The target is large ribosomal subunit protein uL16c: MNYNPKRTRFRKQHRGRMKGISYRGNTICFGKYALQALEPAWITSRQIEAGRRAMTRNARRGGKIWVRIFPDKPVTVRPAETRMGSGKGSPEYWVAVVKPGRILYEMGGVTENIARRAISIAASKMPIRAQFIISG

The starting nanobody, numbered sequentially along its chain, is: QVQLQESGGGLVQPGGSLRLSCAASGFTFSRSLSYWVRQAPEKGLEWVSTIDDEGEEIYYKDSVKGRFTVSRDNAKNTLYLQMNSLKPEDAAQYYCATLIIEDGLVVKYRGQGTQVTVSS

The predicted pose of the binder on its target:
């Protein structure tokens, strides 16, 4: 677990990128159960956290949850594009860019019935259709 | 009021071309993720192509890659899909869709669609 790195530690080098690290992201890698996107999406950091919390609340002791997406793209709402914008501000939102087939979450260490329930609730937090899948 | 209106569908022969347009209004189109989906008889909705708000991240379904080109003109609030080398399996109702951020949440909108028919 990374303790609060300051900003530049994860830019120490891009050798991992130059090694041709695959962003396949469409296969289950860690758990037995997963939530898979069926549509393209921007998923905000708030939505990602909501899904994670839903899964955590519904996992029993011993369940493990993996979040397979990270909100690395900033999106701003510019005040000049809204005629009322001077009073509302335009906070920067961070989103994960997701294409169909992307694994959003994985879960393990629980029964299938628990996983289906937890992942179904996480799916309800997503702005697009997503499906429950089992590592096969 | 958000509106997405598709146009440019029609009847073409196999191997032909069509250019679909989607006129957007009622939201900040330049700050949206836009995409095309299609629906053929006996099939569910099928994703076709995605383009991000700046036109820098562009994705295609494998079966259309190399034949279809998505683009956007943010000054005209318009999304495009150039479809070349059309095949009978491309016949479908094509829908323009967009994602925007409202109150910290991503919200999806979809138009009414335009029909593409490829006659053999």
């Amino acid at each position: 677990m990374n303790y609060n790195p300051k900003r530049t530690r994860f830019r120490k080098q891009h050798r991992g990128r130059m090694k041709g690290i695959s962003y396949r992201g469409n296969t289950i890698c860690f758990g037995k159960y997963a939530l898979q996107a069926l549509e393209p999406a921007w998923i905000t950091s708030r939505q990602i956290e909501a899904g994670r919390r839903a899964m955590t609340r519904n996992a029993r002791r011993g369940g493990k949850i993996w979040v397979r997406i990270f909100p690395d793209k900033p999106v701003t709402v510019r005040p000049a594009e809204t005629r009322m914008g001077s009073g509302k501000g335009s906070p920067e939102y961070w989103v994960a860019v997701v294409k169909p087939g992307r694994i959003l979450y994985e879960m393990g260490g629980v029964t299938e019935n628990i996983a289906r329930r937890a992942i179904s609730i996480a799916a309800s937090k997503m702005p697009i259709r997503a499906q429950f899948i089992i590592s096969g | 009021q958000v509106q997405l209106q598709e146009s440019g569908g029609g009847l073409v022969q196999p191997g032909g071309s069509l250019r679909l347009s989607c006129a957007a209004s009622g939201f900040t189109f330049s700050r949206s993720l836009s995409y095309w989906v299609r629906q053929a008889p006996e099939k569910g909705l099928e994703w076709v192509s995605t383009i991000d708000d700046e036109g820098e991240e562009i994705y295609y379904k494998d079966s259309v890659k190399g034949r279809f080109t998505v683009s956007r003109d943010n000054a005209k609030n318009t999304l495009y899909l150039q479809m070349n080398s059309l095949k009978p399996e491309d016949a479908a109702q094509y829908y323009c869709a967009t994602l925007i951020i409202e109150d910290g949440l991503v919200v999806k909108y979809r138009g009414q669609g335009t029909q593409v028919t490829v006659s053999s």

Every structure here is computed, and every verdict on binding comes from a prediction rather than a measurement.

Our first variant changes the binder's threonine 28 to isoleucine in CDR1, the first of its binding loops, with leucine 99 to glutamine and isoleucine 101 to tyrosine in CDR3. Its predicted hold on the target is weaker, so the starting design remains our reference, the best design so far. Neither has a reliable pose, so contacts cannot tell us why.

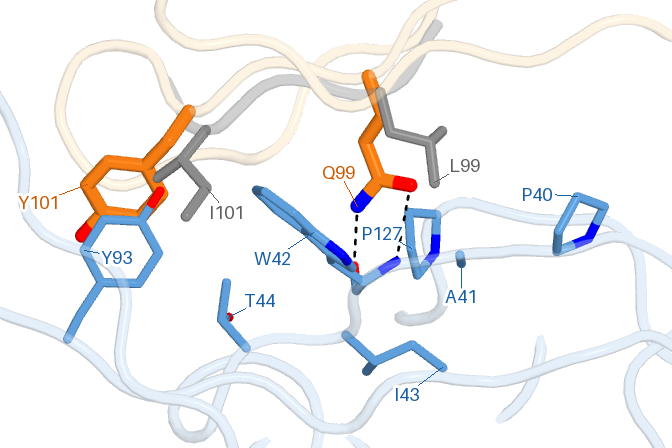
Isoleucine 101 to tyrosine and leucine 99 to glutamine, old side chains gray and new ones orange, with target residues including Trp42, Thr44 and Tyr93 in blue. Only one of the repeated predictions is pictured each time, with dashes for its possible hydrogen bonds; the text follows the consensus of the predictions, so the two can differ.

Next come glycine 55 to glutamate in CDR2, and isoleucine 101 to leucine and valine 107 to lysine in CDR3. The set is predicted to be roughly binding-neutral. Despite the added charges, the pose stays uncertain, and we keep the reference.

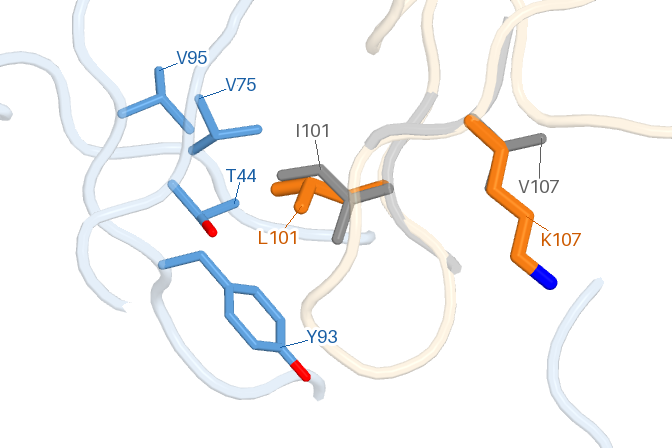
Isoleucine 101 to leucine and valine 107 to lysine, with target Thr44, Val75 and Tyr93.

Threonine 28 to isoleucine and leucine 99 to glutamine return, now with serine 34 to methionine in CDR1. Modelled with the target, this seems a weaker binder than the reference, again without a dependable pose.

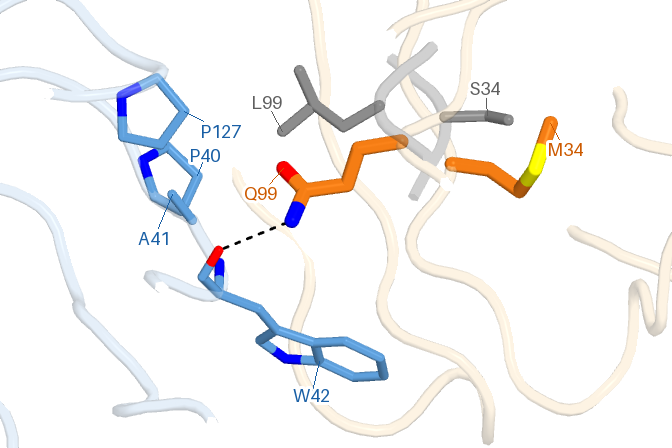
Leucine 99 to glutamine and serine 34 to methionine, with target Pro40 and Trp42.

Now take arginine 31 to isoleucine and leucine 33 to phenylalanine in CDR1, with threonine 50 to leucine in CDR2. Against the reference, the computed outcome is negative for binding. The extra hydrophobic surface brings no convincing placement on the target.

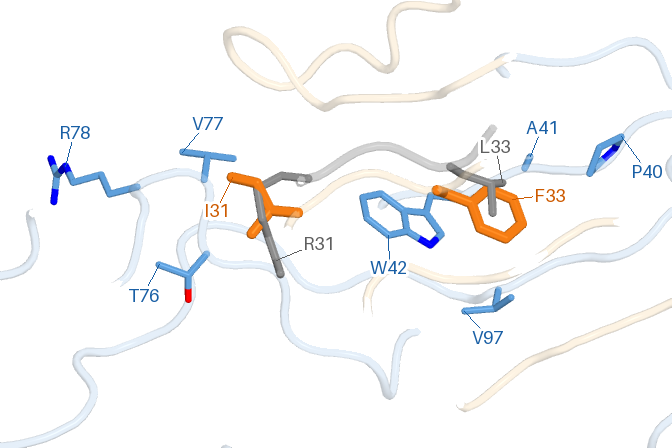
Leucine 33 to phenylalanine and arginine 31 to isoleucine, with target Trp42 and Arg78.

Another variant combines threonine 50 to valine and aspartate 53 to phenylalanine in CDR2 with lysine 108 to histidine in CDR3. Its modelled grip is weaker. An acid and a base are both replaced, but we cannot tell whether either had a partner.

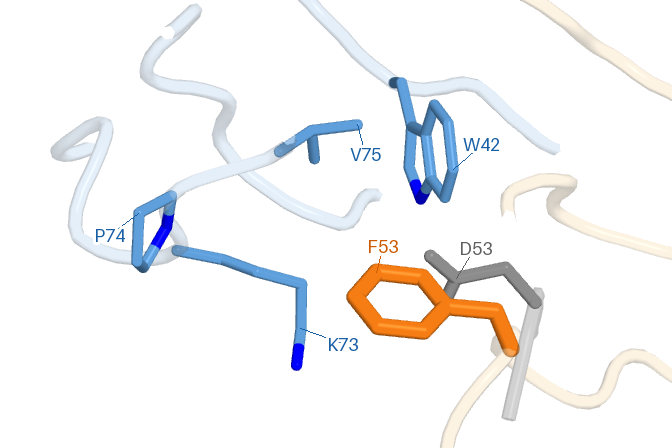
Aspartate 53 to phenylalanine, with target Trp42, Lys73 and Val75.

We move to arginine 31 to glutamine and serine 32 to leucine in CDR1, plus glycine 104 to leucine in CDR3. Together they are a predicted loss for binding. Losing glycine may restrict how the loop bends, though that is only an inference.

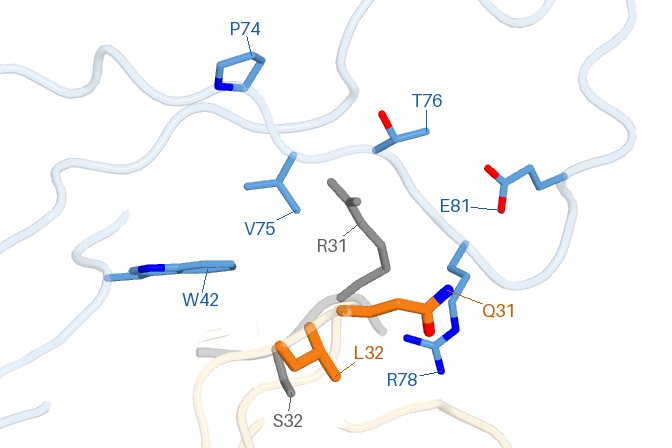
Arginine 31 to glutamine and serine 32 to leucine, with target Trp42, Thr76 and Arg78.

Within CDR1, we have threonine 28 to proline, serine 30 to arginine and serine 34 to methionine. In the modelled complex, this variant appears to bind less well. Its placement is too doubtful to suggest a cause.

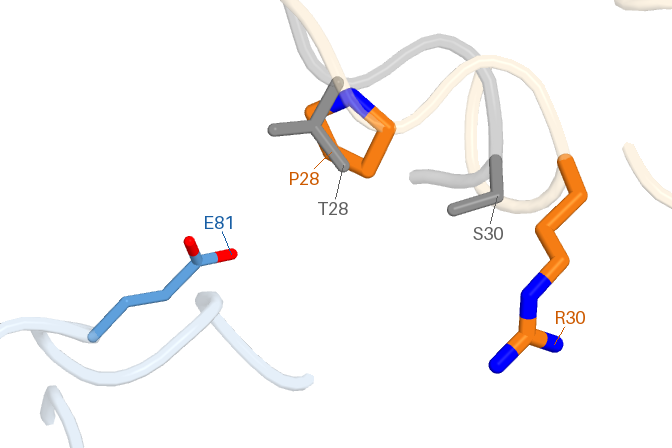
Threonine 28 to proline and serine 30 to arginine, with target Glu81.

Here each loop takes one swap: arginine 31 to glutamine, threonine 50 to tryptophan and isoleucine 101 to tryptophan. The computed comparison with the reference is unfavorable. Tryptophans need room, but without a trustworthy pose we cannot identify a clash.

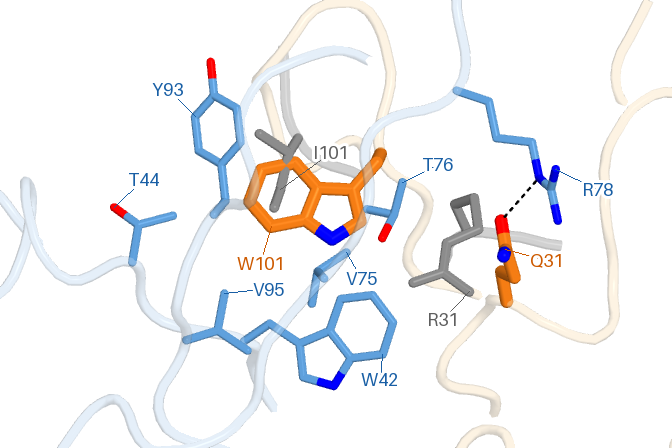
Isoleucine 101 to tryptophan and arginine 31 to glutamine, with target Val75, Arg78 and Tyr93.

Consider leucine 33 to valine in CDR1, with aspartate 53 to alanine and glutamate 57 to isoleucine in CDR2. The binder's hold is predicted to weaken. Shedding acids might be costly against so basic a target, although no reliable contacts support that reading.

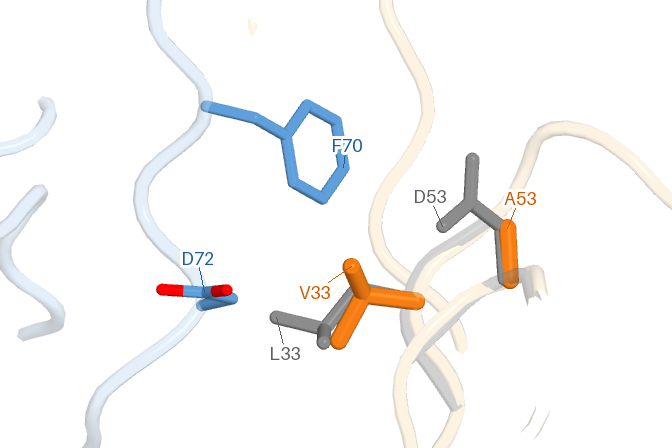
Leucine 33 to valine and aspartate 53 to alanine, the old binder overlaid on the new pose, with target Phe70 and Asp72.

Leucine 33 to valine appears again, alongside aspartate 103 to tyrosine and leucine 105 to tyrosine in CDR3. This is a computed loss for binding, and the added rings leave the pose unresolved.

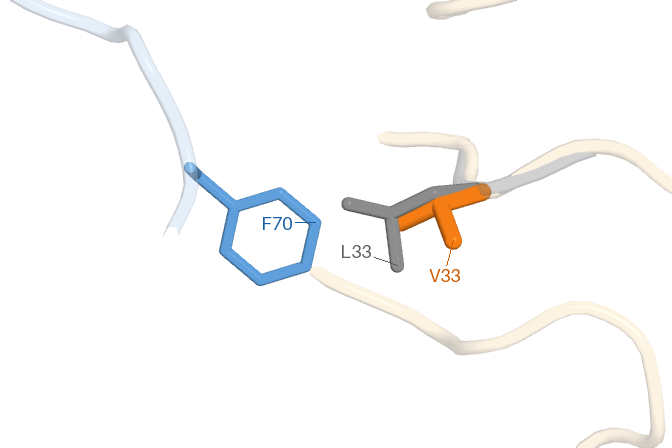
Leucine 33 to valine, the old binder overlaid on the new pose, with target Phe70.

Then come tyrosine 35 to tryptophan in CDR1, and aspartate 52 to glutamate and aspartate 53 to serine in CDR2. As modelled, the variant looks like a weaker binder. The first two swaps enlarge side chains while keeping their character, but we cannot assign blame.

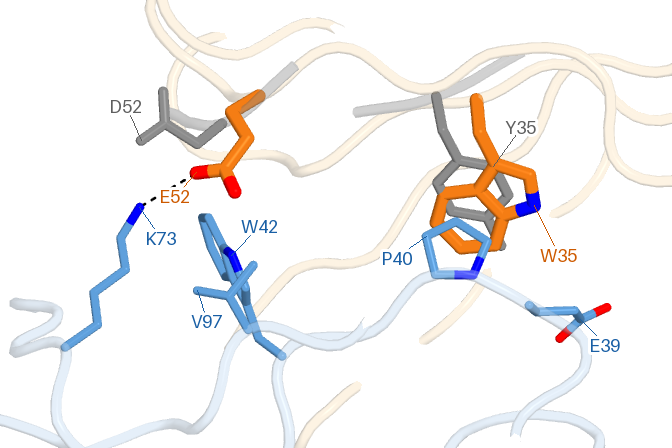
Tyrosine 35 to tryptophan and aspartate 52 to glutamate, with target Glu39, Pro40 and Trp42.

Serine 32 to tyrosine and leucine 33 to tryptophan add bulk to CDR1, while glutamate 57 to valine removes a CDR2 charge. Relative to the reference, the prediction is negative for binding, with no credible contacts to explain it.

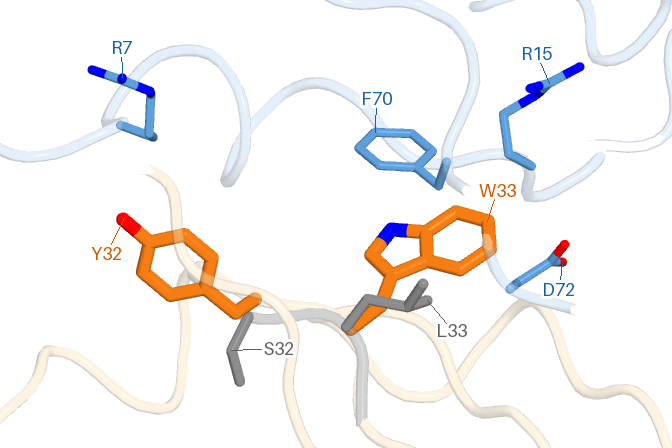
Leucine 33 to tryptophan and serine 32 to tyrosine, the old binder overlaid on the new pose, with target Phe70 and Asp72.

Threonine 28 to proline and serine 30 to arginine now join valine 106 to proline in CDR3. The expected hold on the target is weaker. Prolines constrain the backbone, perhaps unhelpfully here, but the pose remains uncertain.

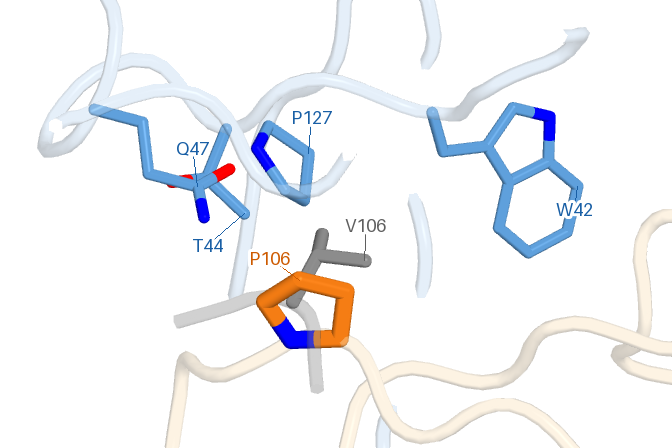
Valine 106 to proline, with target Gln47 and Pro127.

Back in CDR1, we try serine 30 to threonine, serine 32 to proline and leucine 33 to isoleucine. These amount to a predicted loss for binding, again structurally unexplained. Our reference is still the starting design.

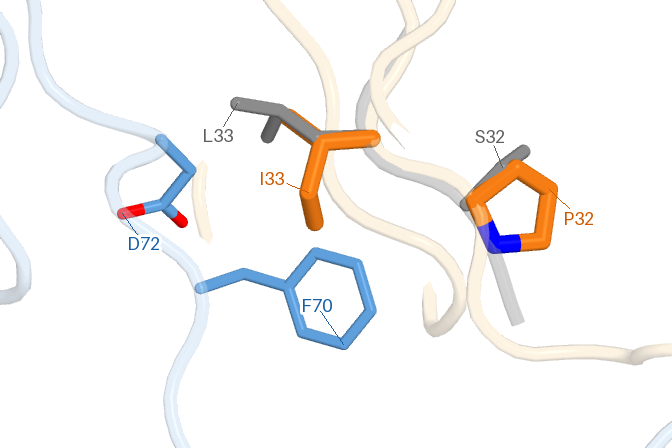
Leucine 33 to isoleucine and serine 32 to proline, the old binder overlaid on the new pose, with target Phe70 and Asp72.

Threonine 28 to isoleucine and leucine 99 to glutamine now come with valine 106 to alanine in CDR3. Modelled in complex, this variant seems a stronger binder, and it becomes the reference, carrying all three swaps forward.

Where the old pose was unreliable, we can now read contacts. The binder's Ile28 rests against Pro79 in a target loop. Its Gln99 lies against the target's strand residue Trp42 and hydrogen-bonds to that residue's backbone, something a leucine side chain cannot do. Its Ala106 touches target Pro127 and uses its own backbone to hydrogen-bond with Gln47 on a target helix. The swaps at 28 and 99 fared worse with other companions, so the small alanine may let CDR3 settle closer, but it is never tested alone.

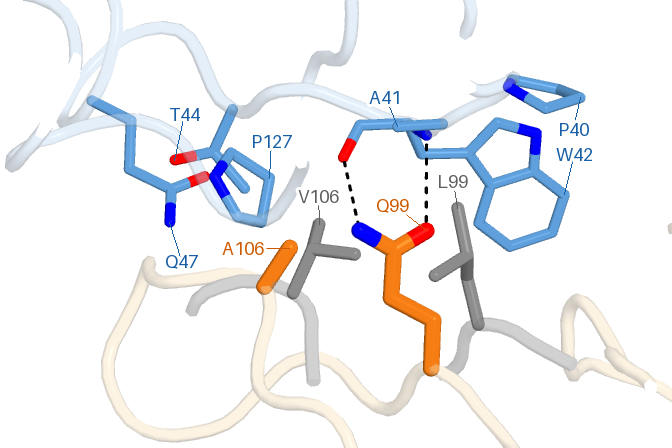
Valine 106 to alanine and leucine 99 to glutamine, with target Trp42, Gln47 and Pro127.

From this reference, we take glutamate 54 to aspartate in CDR2, with isoleucine 101 to tyrosine and leucine 105 to tyrosine in CDR3. The computed outcome is strongly negative for binding, and the swaps are dropped. Beforehand, the binder's Ile101 sits against target Thr44, Val75 and Tyr93, its Leu105 meets target Arg46 and Gln47, and its Glu54 has no steady partner. Afterwards there is no reliable pose, so contacts cannot single out a cause.

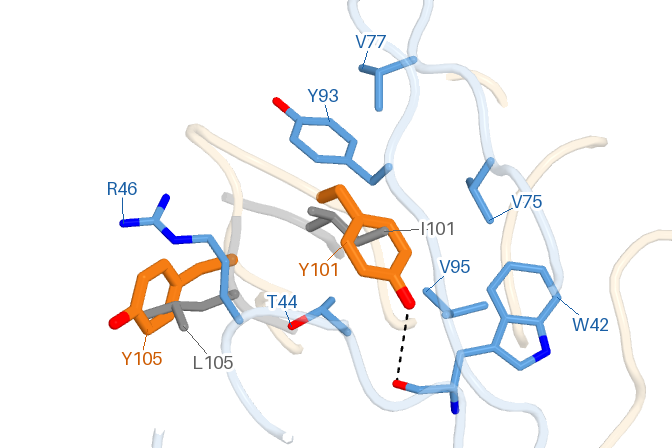
Isoleucine 101 to tyrosine and leucine 105 to tyrosine, with target Thr44, Arg46 and Tyr93.

Next are arginine 31 to leucine and tyrosine 35 to valine in CDR1, with aspartate 103 to threonine in CDR3. The predicted hold is far weaker, and the reference stands. In that reference, the binder's Arg31 touches target Thr76 while sitting near the similarly charged target Arg78. Its Tyr35 hydrogen-bonds to the backbone of target Pro40, and its Asp103 backbone bonds to target Arg46. The variant has no dependable pose. Valine cannot supply tyrosine's hydroxyl, which may outweigh any relief from charge repulsion, though these effects are not separated.

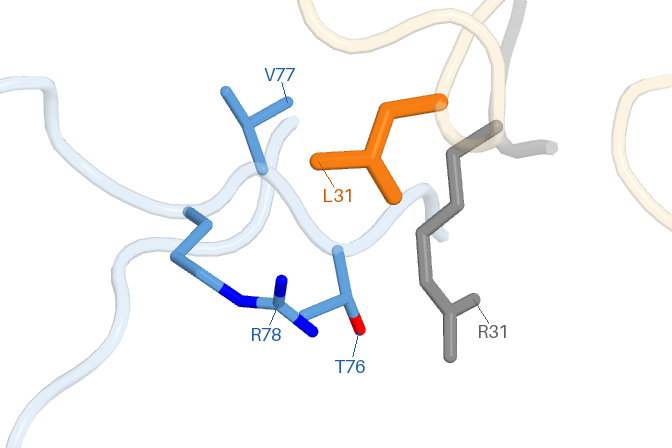
Arginine 31 to leucine, with target Thr76, Val77 and Arg78.

Now serine 34 to methionine in CDR1 accompanies isoleucine 101 to tyrosine and leucine 105 to tyrosine. The combination is a large predicted gain for binding, and it becomes the reference. The binder's Tyr101 keeps isoleucine's contacts with the target's strand residues Thr44, Val75 and Tyr93, and also reaches Val77. Its Tyr105 keeps Arg46 and Gln47 on the target helix and adds Ala50. The broader rings plausibly cover these partly polar surfaces more fully, even as the binder's Arg31 loses touch with target Thr76.

Remember, though, that the same tyrosines fared far worse alongside aspartate at 54. Neither serine nor methionine at 34 steadily touches the target, so contacts do not explain the reversal. Met34 might support the loops, or Asp54 might disturb them. The credit belongs to the combination.

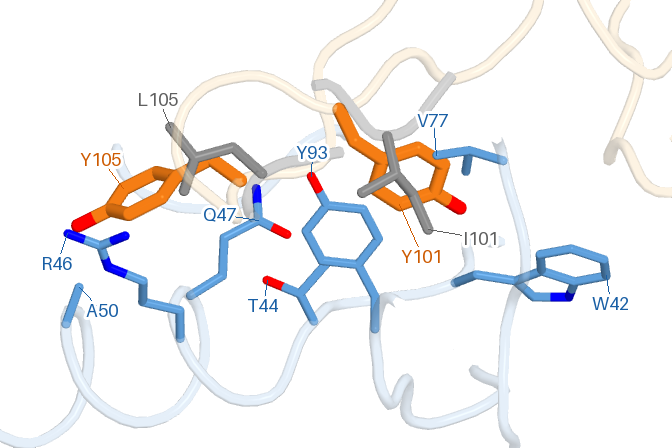
Isoleucine 101 to tyrosine and leucine 105 to tyrosine, with target Arg46, Ala50, Val77 and Tyr93.

That variant is the best overall, predicted to bind far better than the start. It carries Ile28, Met34, Gln99, Tyr101, Tyr105 and Ala106: QVQLQESGGGLVQPGGSLRLSCAASGFIFSRSLMYWVRQAPEKGLEWVSTIDDEGEEIYYKDSVKGRFTVSRDNAKNTLYLQMNSLKPEDAAQYYCATQIYEDGYAVKYRGQGTQVTVSS

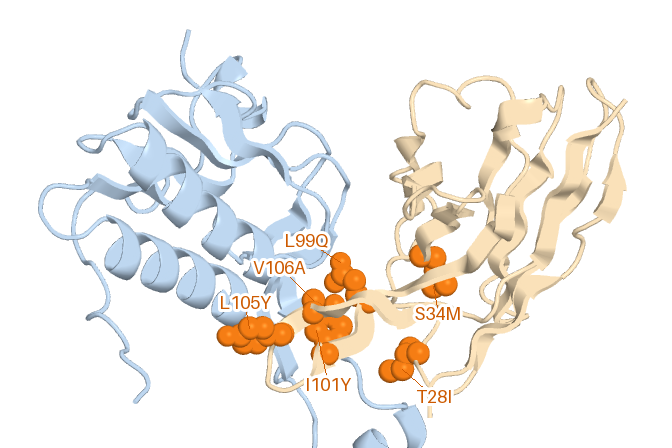
The whole final complex, target pale blue and binder pale orange, with side chains that differ from the start as orange spheres.

So what does this target want? The predictions favor a CDR3 spanning its strands and neighboring helix, with glutamine at 99 to bond to the target's Trp42 backbone, tyrosines at 101 and 105 for broad packing, and a small side chain at 106. The binder's backbone at 103, 104 and 106 bonds to target Arg46, Thr44 and Gln47 respectively, while its Lys108 forms a salt bridge with target Glu39.

Around that loop, the favored design covers target Pro40 with its Tyr35, Thr50, Tyr59 and framework Trp47, with Tyr35 also supplying a hydrogen bond. Its Leu33 and Asp53 lie against target Trp42, and its hydrophobic Ile28 now meets target Val77.

The predictions caution against replacing the binder's Leu33, Tyr35 or Asp53, or even Arg31, despite the like charge of target Arg83 nearby. Every variant that does so fares worse, though always with other swaps present. They also discourage adding bulk indiscriminately: larger rings are favored where they extend existing contacts, and only with compatible residues elsewhere in the loops.